Side-chain replacements in a minibinder against a Francisella tularensis protein

An arginine in a loop, flanked in space by a hydrophobic patch, marks the site addressed here on the transporter associated domain-containing protein of Francisella tularensis. The sequence shown may be just one domain of that protein. Every structure and every outcome below is computed, not measured.

Target: NIVKMTDDKYILDATTTIEDFNEYFATSIDDNSDNDTIAGMIIQTLECLPQKGDSIVVDGLKFTVQEADNRKIIKILV

Starting binder, 91 residues: SILLNRLKRKSTSLYLFINNDQSSKAIKKQHKRTLKVIKEIKKNEKSSKRSVRIAKKVKKLAKKLAKYGLGPEKPLYIGDKIFNKIMSLFA

Predicted complex (target, then binder):
Amino acid sequence: NIVKMTDDKYILDATTTIEDFNEYFATSIDDNSDNDTIAGMIIQTLECLPQKGDSIVVDGLKFTVQEADNRKIIKILV
Amino acid sequence: SILLNRLKRKSTSLYLFINNDQSSKAIKKQHKRTLKVIKEIKKNEKSSKRSVRIAKKVKKLAKKLAKYGLGPEKPLYIGDKIFNKIMSLFA
């Protein structure tokens, strides 16, 4: 679900929940929103079809779409 | 139009929420956000007749899209067909 690449880079499956992310990284990002997953958070911010390389910044963390198709995000780089 | 672009973006987010397996609660809320923009377009005295016509058509199609997303079976072709119809209104 969450794969460590380096000390400062991780790959997330798109199904990673915001709750699980916050627990894993000891953060509190987007915890007041109705979004269920990190992918949902990205989609709500971008509001466009996802492409590899699209990114958002939340609380100083950069979330980059690592793999997507025309319908969904598949992998996210943090 | 700023409001029309917002409507396009909200409709896209609704489609993506469905395809990215957001909860029924999240899908219903995203549909509500889309309807809010439609209401703003219809209420705004500066909206053109074209913008109001597009908003009315998007309202019907977004309802179909949300119903598709909340249903038990979600064949990708059906969702794509509805979404492509929505996007064609903004061409």
């Amino acid at each position: 679900n969450i794969v460590k690449m380096t000390d400062d880079k991780y790959i997330l499956d798109a199904t990673t929940t915001i709750e699980d992310f916050n627990e894993y990284f000891a953060t509190s990002i987007d915890d007041n929103s109705d979004n269920d997953t990190i992918a949902g958070m990205i989609i709500q911010t971008l509001e466009c079809l996802p492409q590899k390389g699209d990114s958002i910044v939340v609380d100083g963390l950069k979330f980059t779409v690592q793999e997507a198709d025309n319908r969904k995000i598949i992998k996210i780089l943090v | 139009s700023i409001l029309l672009n917002r409507l396009k973006r909200k409709s896209t987010s609704l489609y993506l929420f469905i395809n990215n397996d957001q909860s029924s609660k999240a899908i219903k809320k995203q549909h509500k956000r889309t309807l809010k923009v439609i209401k703003e377009i219809k209420k705004n005295e500066k909206s053109s007749k074209r913008s109001v016509r597009i908003a009315k058509k998007v309202k019907k199609l977004a309802k179909k899209l949300a119903k598709y997303g909340l249903g038990p079976e979600k064949p990708l072709y059906i969702g794509d067909k509805i979404f492509n119809k929505i996007m064609s209104l903004f061409a």

The binder lays its first helix across the target's I43, E47, L49 and R71, while the following loop and second helix reach the acidic stretch around the target's D34 and D36. Each round makes replacements in the running best, initially the starting binder. Replaced residues always belong to the binder, and the residues they touch to the target.

Round 1. The replacements are Q22->K/L76->K, both in loops. Q22 hydrogen-bonds to the target's T37 and the backbone of D36, and L76 rests against R71. The pair yields a binder predicted to grip the target far less firmly than the running best. No reliable pose emerges. Lysine may disrupt the hydrogen bonding at 22 or repel the target's arginine from 76, but the effects cannot be separated.

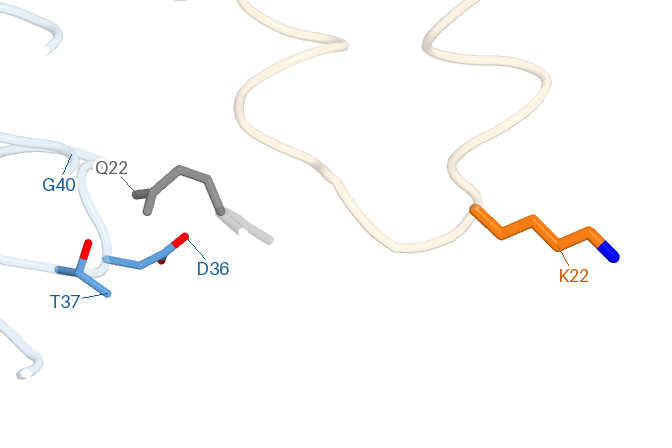
Q22->K overlaid on the earlier pose near D36, T37 and G40, with the old side chain gray, the new one orange and target residues blue. These views use one predicted model apiece and draw its polar contacts as dashes; the text goes by what most predictions agree on, which may be fewer bonds.

Round 2. Y15->E/Q22->E replaces a first-helix tyrosine lying against the target's L49, along with the glutamine bonded to D36 and T37. Applied to this binder, the pair yields a much looser predicted complex. The model cannot place the binder with confidence. A carboxylate is plausibly a poor neighbor for both the nonpolar L49 and the acidic D36, though neither replacement is tested alone.

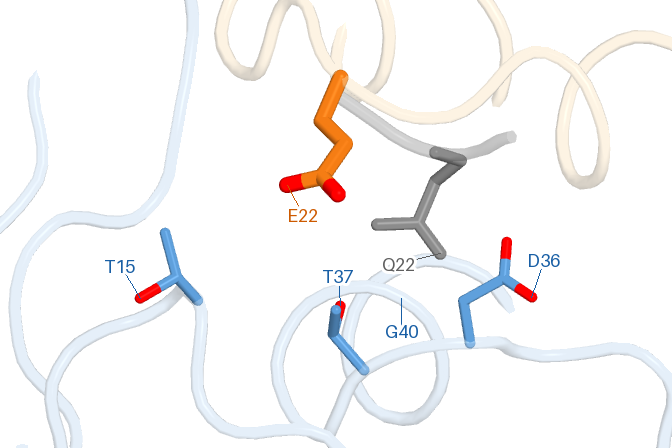
Q22->E overlaid on the earlier pose, with the target's T15, D36, T37 and G40.

Round 3. L16->A/F17->P alters the middle of the first helix, where L16 nestles among the target's I43, L49, P50 and R71, and F17 covers I43 and Q44. Judged against the running best, it confers greatly diminished predicted binding. The pose is left uncertain. Both replacements remove nonpolar bulk, and proline may also break the helix.

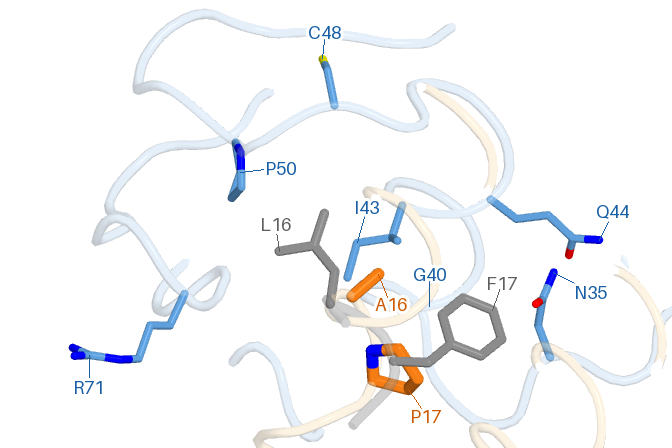
L16->A/F17->P overlaid on the earlier pose, with target residues including I43, Q44, P50 and R71.

Round 4. S13->A changes a first-helix serine that only grazes the target's I43 and E47. In this variant, the binder's modelled hold on the target is stronger. The alanine settles against E47. Alanine favors helices and has no hydroxyl to desolvate, either of which could explain the gain. S13->A is carried forward.

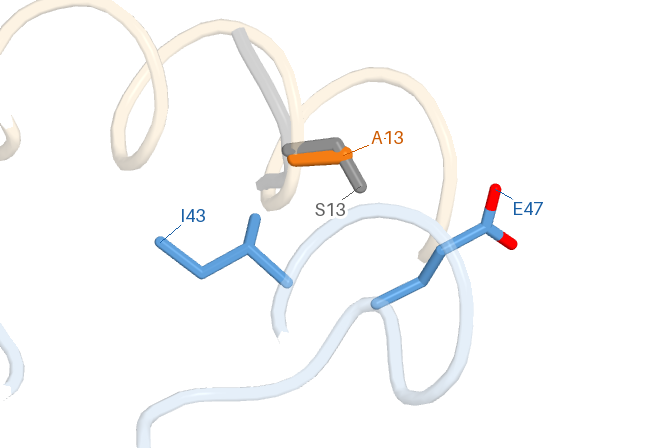
S13->A beside the target's I43 and E47.

Round 5. T12->L enlarges a first-helix residue that sits against the target's C48 and L49. If the binder acquires it, the complex is expected to be less stable. Leucine keeps the same partners, but the binder's A13 loses its contact with E47, and Y15 its contact with L49. The longer side chain may nudge the helix out of its seat, so T12 stays.

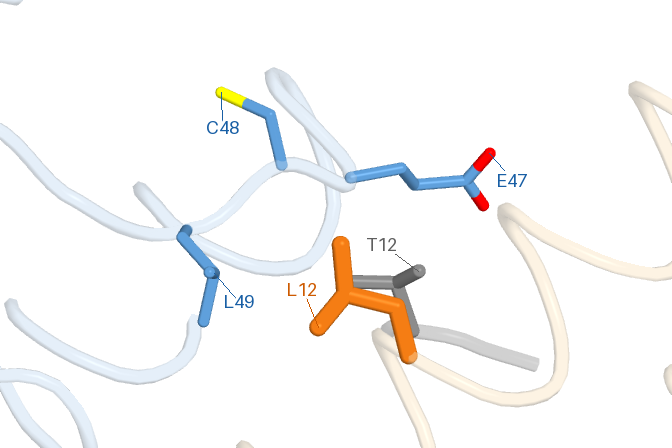
T12->L beside the target's E47, C48 and L49.

Round 6. L16->Q puts an amide in place of the leucine lodged among the target's I43, L49, P50 and R71. It yields a binder computed to grip the target much less firmly than the running best. Glutamine still touches I43, L49 and P50 and hydrogen-bonds to the R71 backbone, while nearby hydrogen bonds rearrange. The new bond probably cannot repay the cost of burying a polar group in a hydrophobic patch.

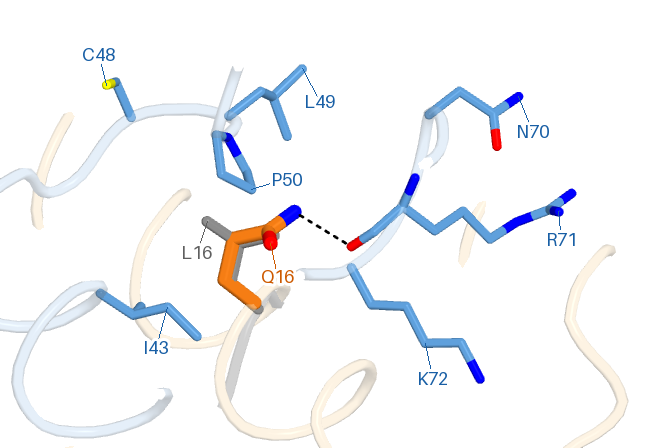
L16->Q among target residues including I43, L49, P50 and R71.

Round 7. N20->V acts at the end of the first helix, where the asparagine touches the target's I43 and K72 and hydrogen-bonds to the backbone of R71 and I73. Applied to this binder, it yields a far looser binder in the prediction. Valine contacts A39, I43 and K72, the binder's N19 and Q22 find new hydrogen bonds, and L16 parts from R71. The likely cost is that valine cannot pair with the target's backbone as the amide does.

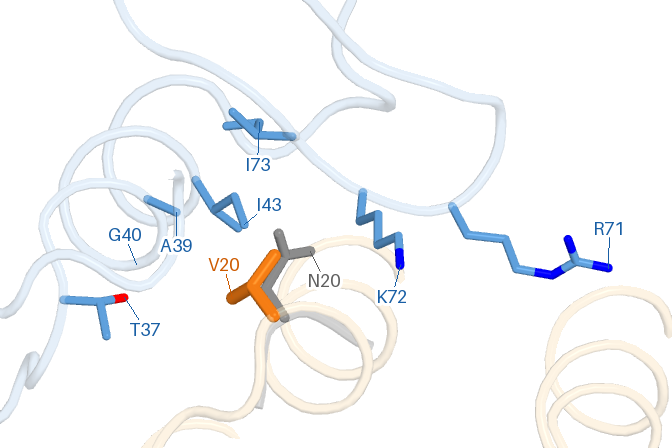
N20->V among target residues including A39, I43, R71, K72 and I73.

Round 8. K10->H replaces a first-helix lysine that lies along the target's E47 and forms a salt bridge with it. Judged against the running best, it confers sharply diminished modelled binding. Histidine scarcely reaches E47. The binder's A13 also loses E47, and Y15 takes over from L16 against R71. Shorter and mostly uncharged, histidine presumably cannot anchor this end of the helix.

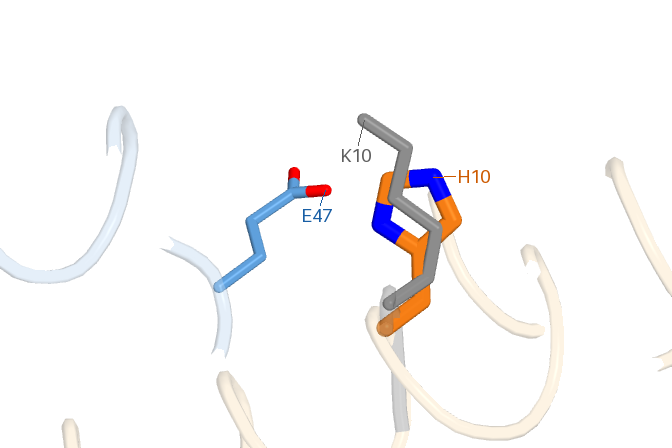
K10->H beside the target's E47.

Round 9. K10->M/F17->A replaces the same lysine together with the phenylalanine, which in the running best covers the target's G40, I43 and Q44. In this variant, the predicted hold on the target is far weaker. No dependable pose is found. A salt bridge and an aromatic surface disappear together, and either loss could be responsible.

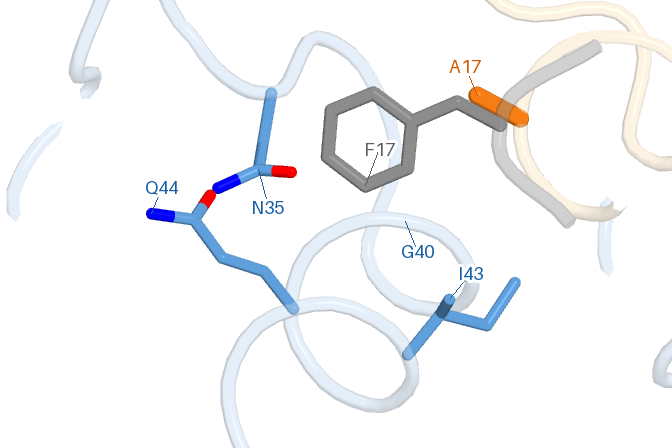
F17->A with the target's N35, G40, I43 and Q44.

Round 10. T34->I/G71->Q changes a residue in the binder's second helix and another in a loop, neither in steady contact with the target. With this pair, the complex is expected to be more stable. The new side chains also stay clear of the target. The binder's N19 gains a hydrogen bond to the backbone of the target's R71, while N20 loses its bond there and Q22 its bond to D36. These shifts do not explain the gain, which may arise within the binder's fold and cannot be credited to either replacement alone. Both are carried forward.

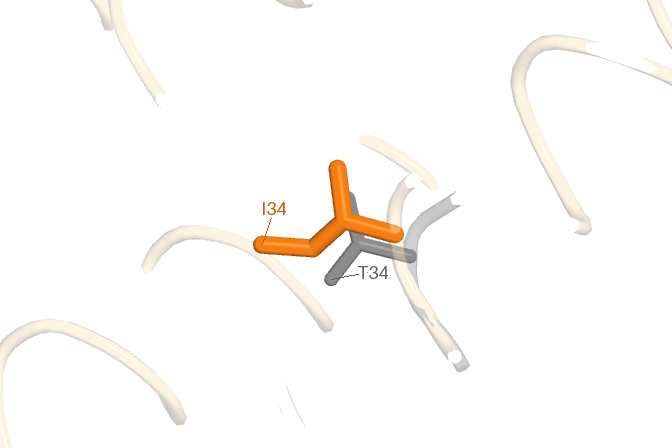
T34->I, with no target residue near enough to be drawn.

Round 11. R33->H replaces a second-helix arginine that just brushes the target's Q44. It yields a binder predicted to grip the target less firmly than the running best. Histidine makes no lasting target contact, and the binder's L16 and K29 no longer lie against R71 and D34, respectively. Arginine's charge may help near the target's acidic loop, though the contacts do not establish this. R33 stays.

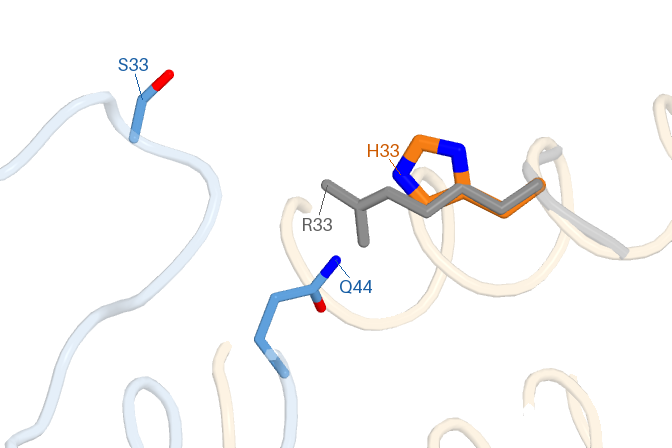
R33->H with the target's S33 and Q44.

Round 12. F17->H exchanges the ring covering the target's G40, I43 and Q44 for a smaller, polar one. Applied to this binder, it yields a looser modelled complex. Histidine keeps I43 and Q44 but loses G40, while the binder's L76 comes against R71. Glycine leaves a flat patch on the target's helix, which a phenyl ring probably covers better.

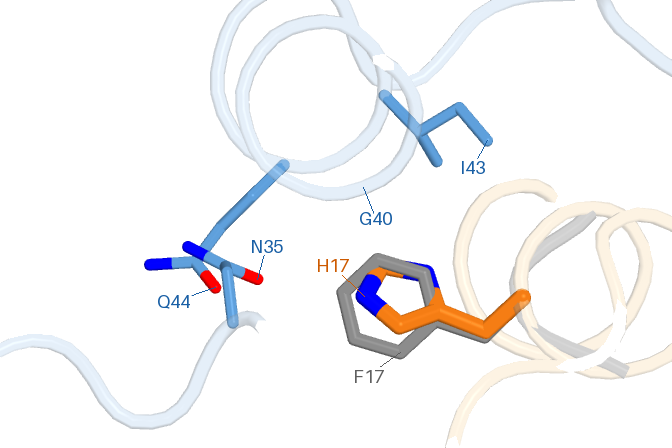
F17->H with the target's N35, G40, I43 and Q44.

Round 13. F17->N puts a short amide at the same position over G40, I43 and Q44. Judged against the running best, it confers greatly diminished predicted binding. Asparagine only skims I43, and the binder's L76 again meets R71. The order of phenylalanine, histidine and asparagine suggests that this spot rewards broad nonpolar coverage.

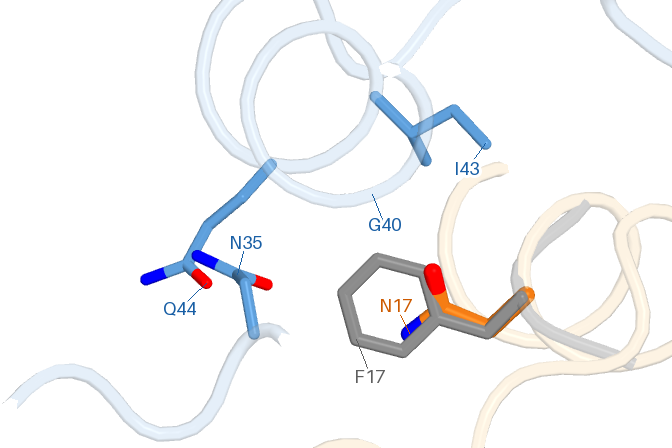
F17->N with the target's N35, G40, I43 and Q44.

Round 14. A13->L enlarges the alanine, which by now makes only glancing contact with the target's I43 and E47. In this variant, the computed hold on the target is much weaker. Leucine reaches I43 and Q44, and the binder's L16, N20 and Q22 gain contacts. However, R9 loses its hydrogen bond to the L46 backbone, and K10 and T12 no longer sit against E47 and C48, respectively. Leucine seems to wedge the start of the helix away, so alanine's advantage probably depends on its small size.

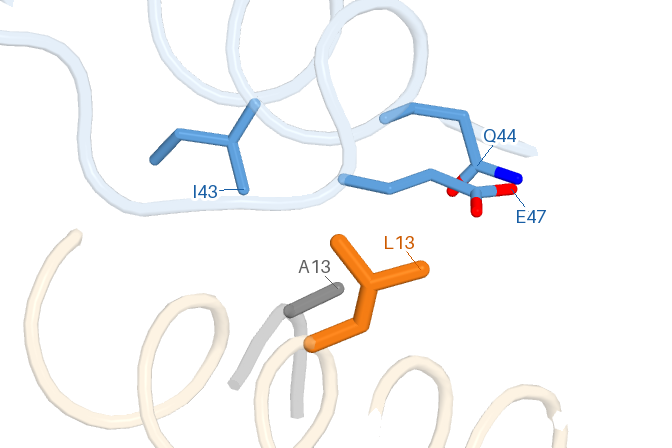
A13->L beside the target's I43, Q44 and E47.

Round 15. R9->L/Y15->R changes two first-helix residues. R9 forms a salt bridge with the target's E47 and a hydrogen bond to the L46 backbone, and Y15 now lies against both L49 and R71. If the binder acquires the pair, the complex is expected to be far less stable. No convincing pose results. Leucine cannot make the polar contacts of R9, and arginine at 15 may repel the target's R71, but their shares are unknown.

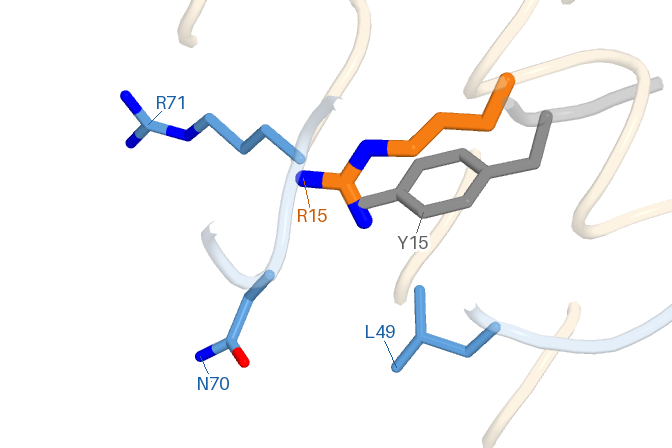
Y15->R with the target's L49, N70 and R71.

Round 16. R9->F/N20->W puts aromatic rings at both ends of the first helix's binding face. R9 holds the target's L46 and E47, while N20 touches I43, K72 and I73 and bonds to the I73 backbone. The pair yields a binder predicted to grip the target far less firmly than the running best. Its placement is uncertain. Both polar anchors are removed at once, and tryptophan may also be too large for its niche.

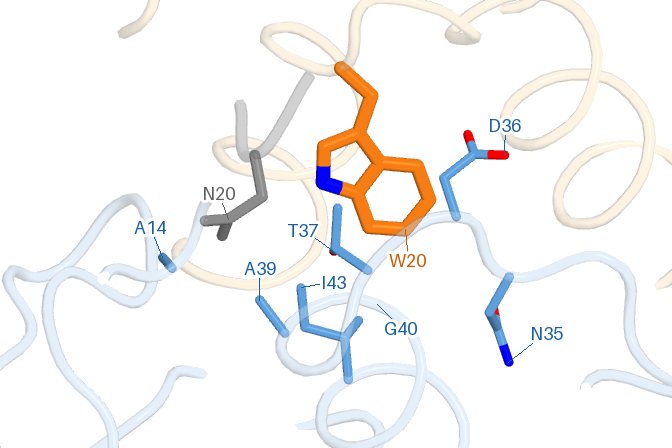
N20->W overlaid on the earlier pose, with target residues including D36, T37, A39, G40 and I43.

The best design overall is that of round 10, carrying S13->A/T34->I/G71->Q. It is predicted to bind far better than the starting binder, with a confidently modelled interface.

Final binder: SILLNRLKRKSTALYLFINNDQSSKAIKKQHKRILKVIKEIKKNEKSSKRSVRIAKKVKKLAKKLAKYGLQPEKPLYIGDKIFNKIMSLFA

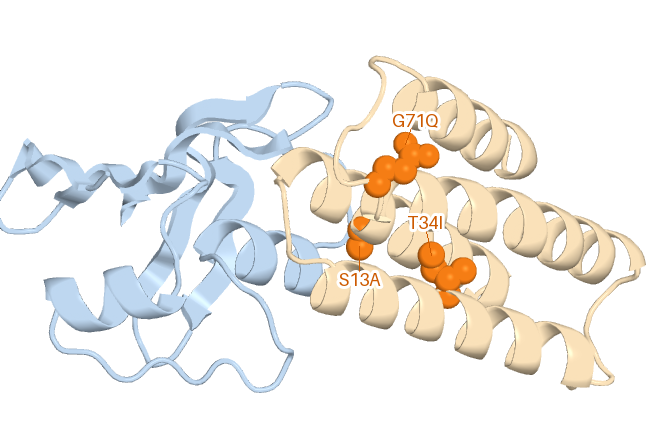
The final complex, with the target pale blue, the binder pale orange and the side chains that differ from the start as orange spheres.

For this target, the predictions favor a helix with a nonpolar center and polar anchors at either end. The center calls for leucine at binder position 16, against the target's I43, L49 and P50, and phenylalanine at 17, over G40, I43 and Q44. One end calls for a long, positive side chain at 10 to pair with the target's E47, and the other for asparagine at 20 to bond to the I73 backbone. Compact residues suit the positions close against the target, with threonine at 12 and alanine at 13.

The binder's R9, Y15 and Q22 also contribute modelled contacts, but are replaced only in pairs, so their individual worth is uncertain. Its N19, S23, K29 and D80 are untested: N19 and S23 hydrogen-bond to the target's R71 and D36, while K29 and D80 form salt bridges with D34 and R71. Outside the main contacts, the predictions favor keeping R33 and taking I34 and Q71 together. They argue against bulk at 12 or 13, polar side chains at 16 or 17, and giving up the charge at 10 or the amide at 20.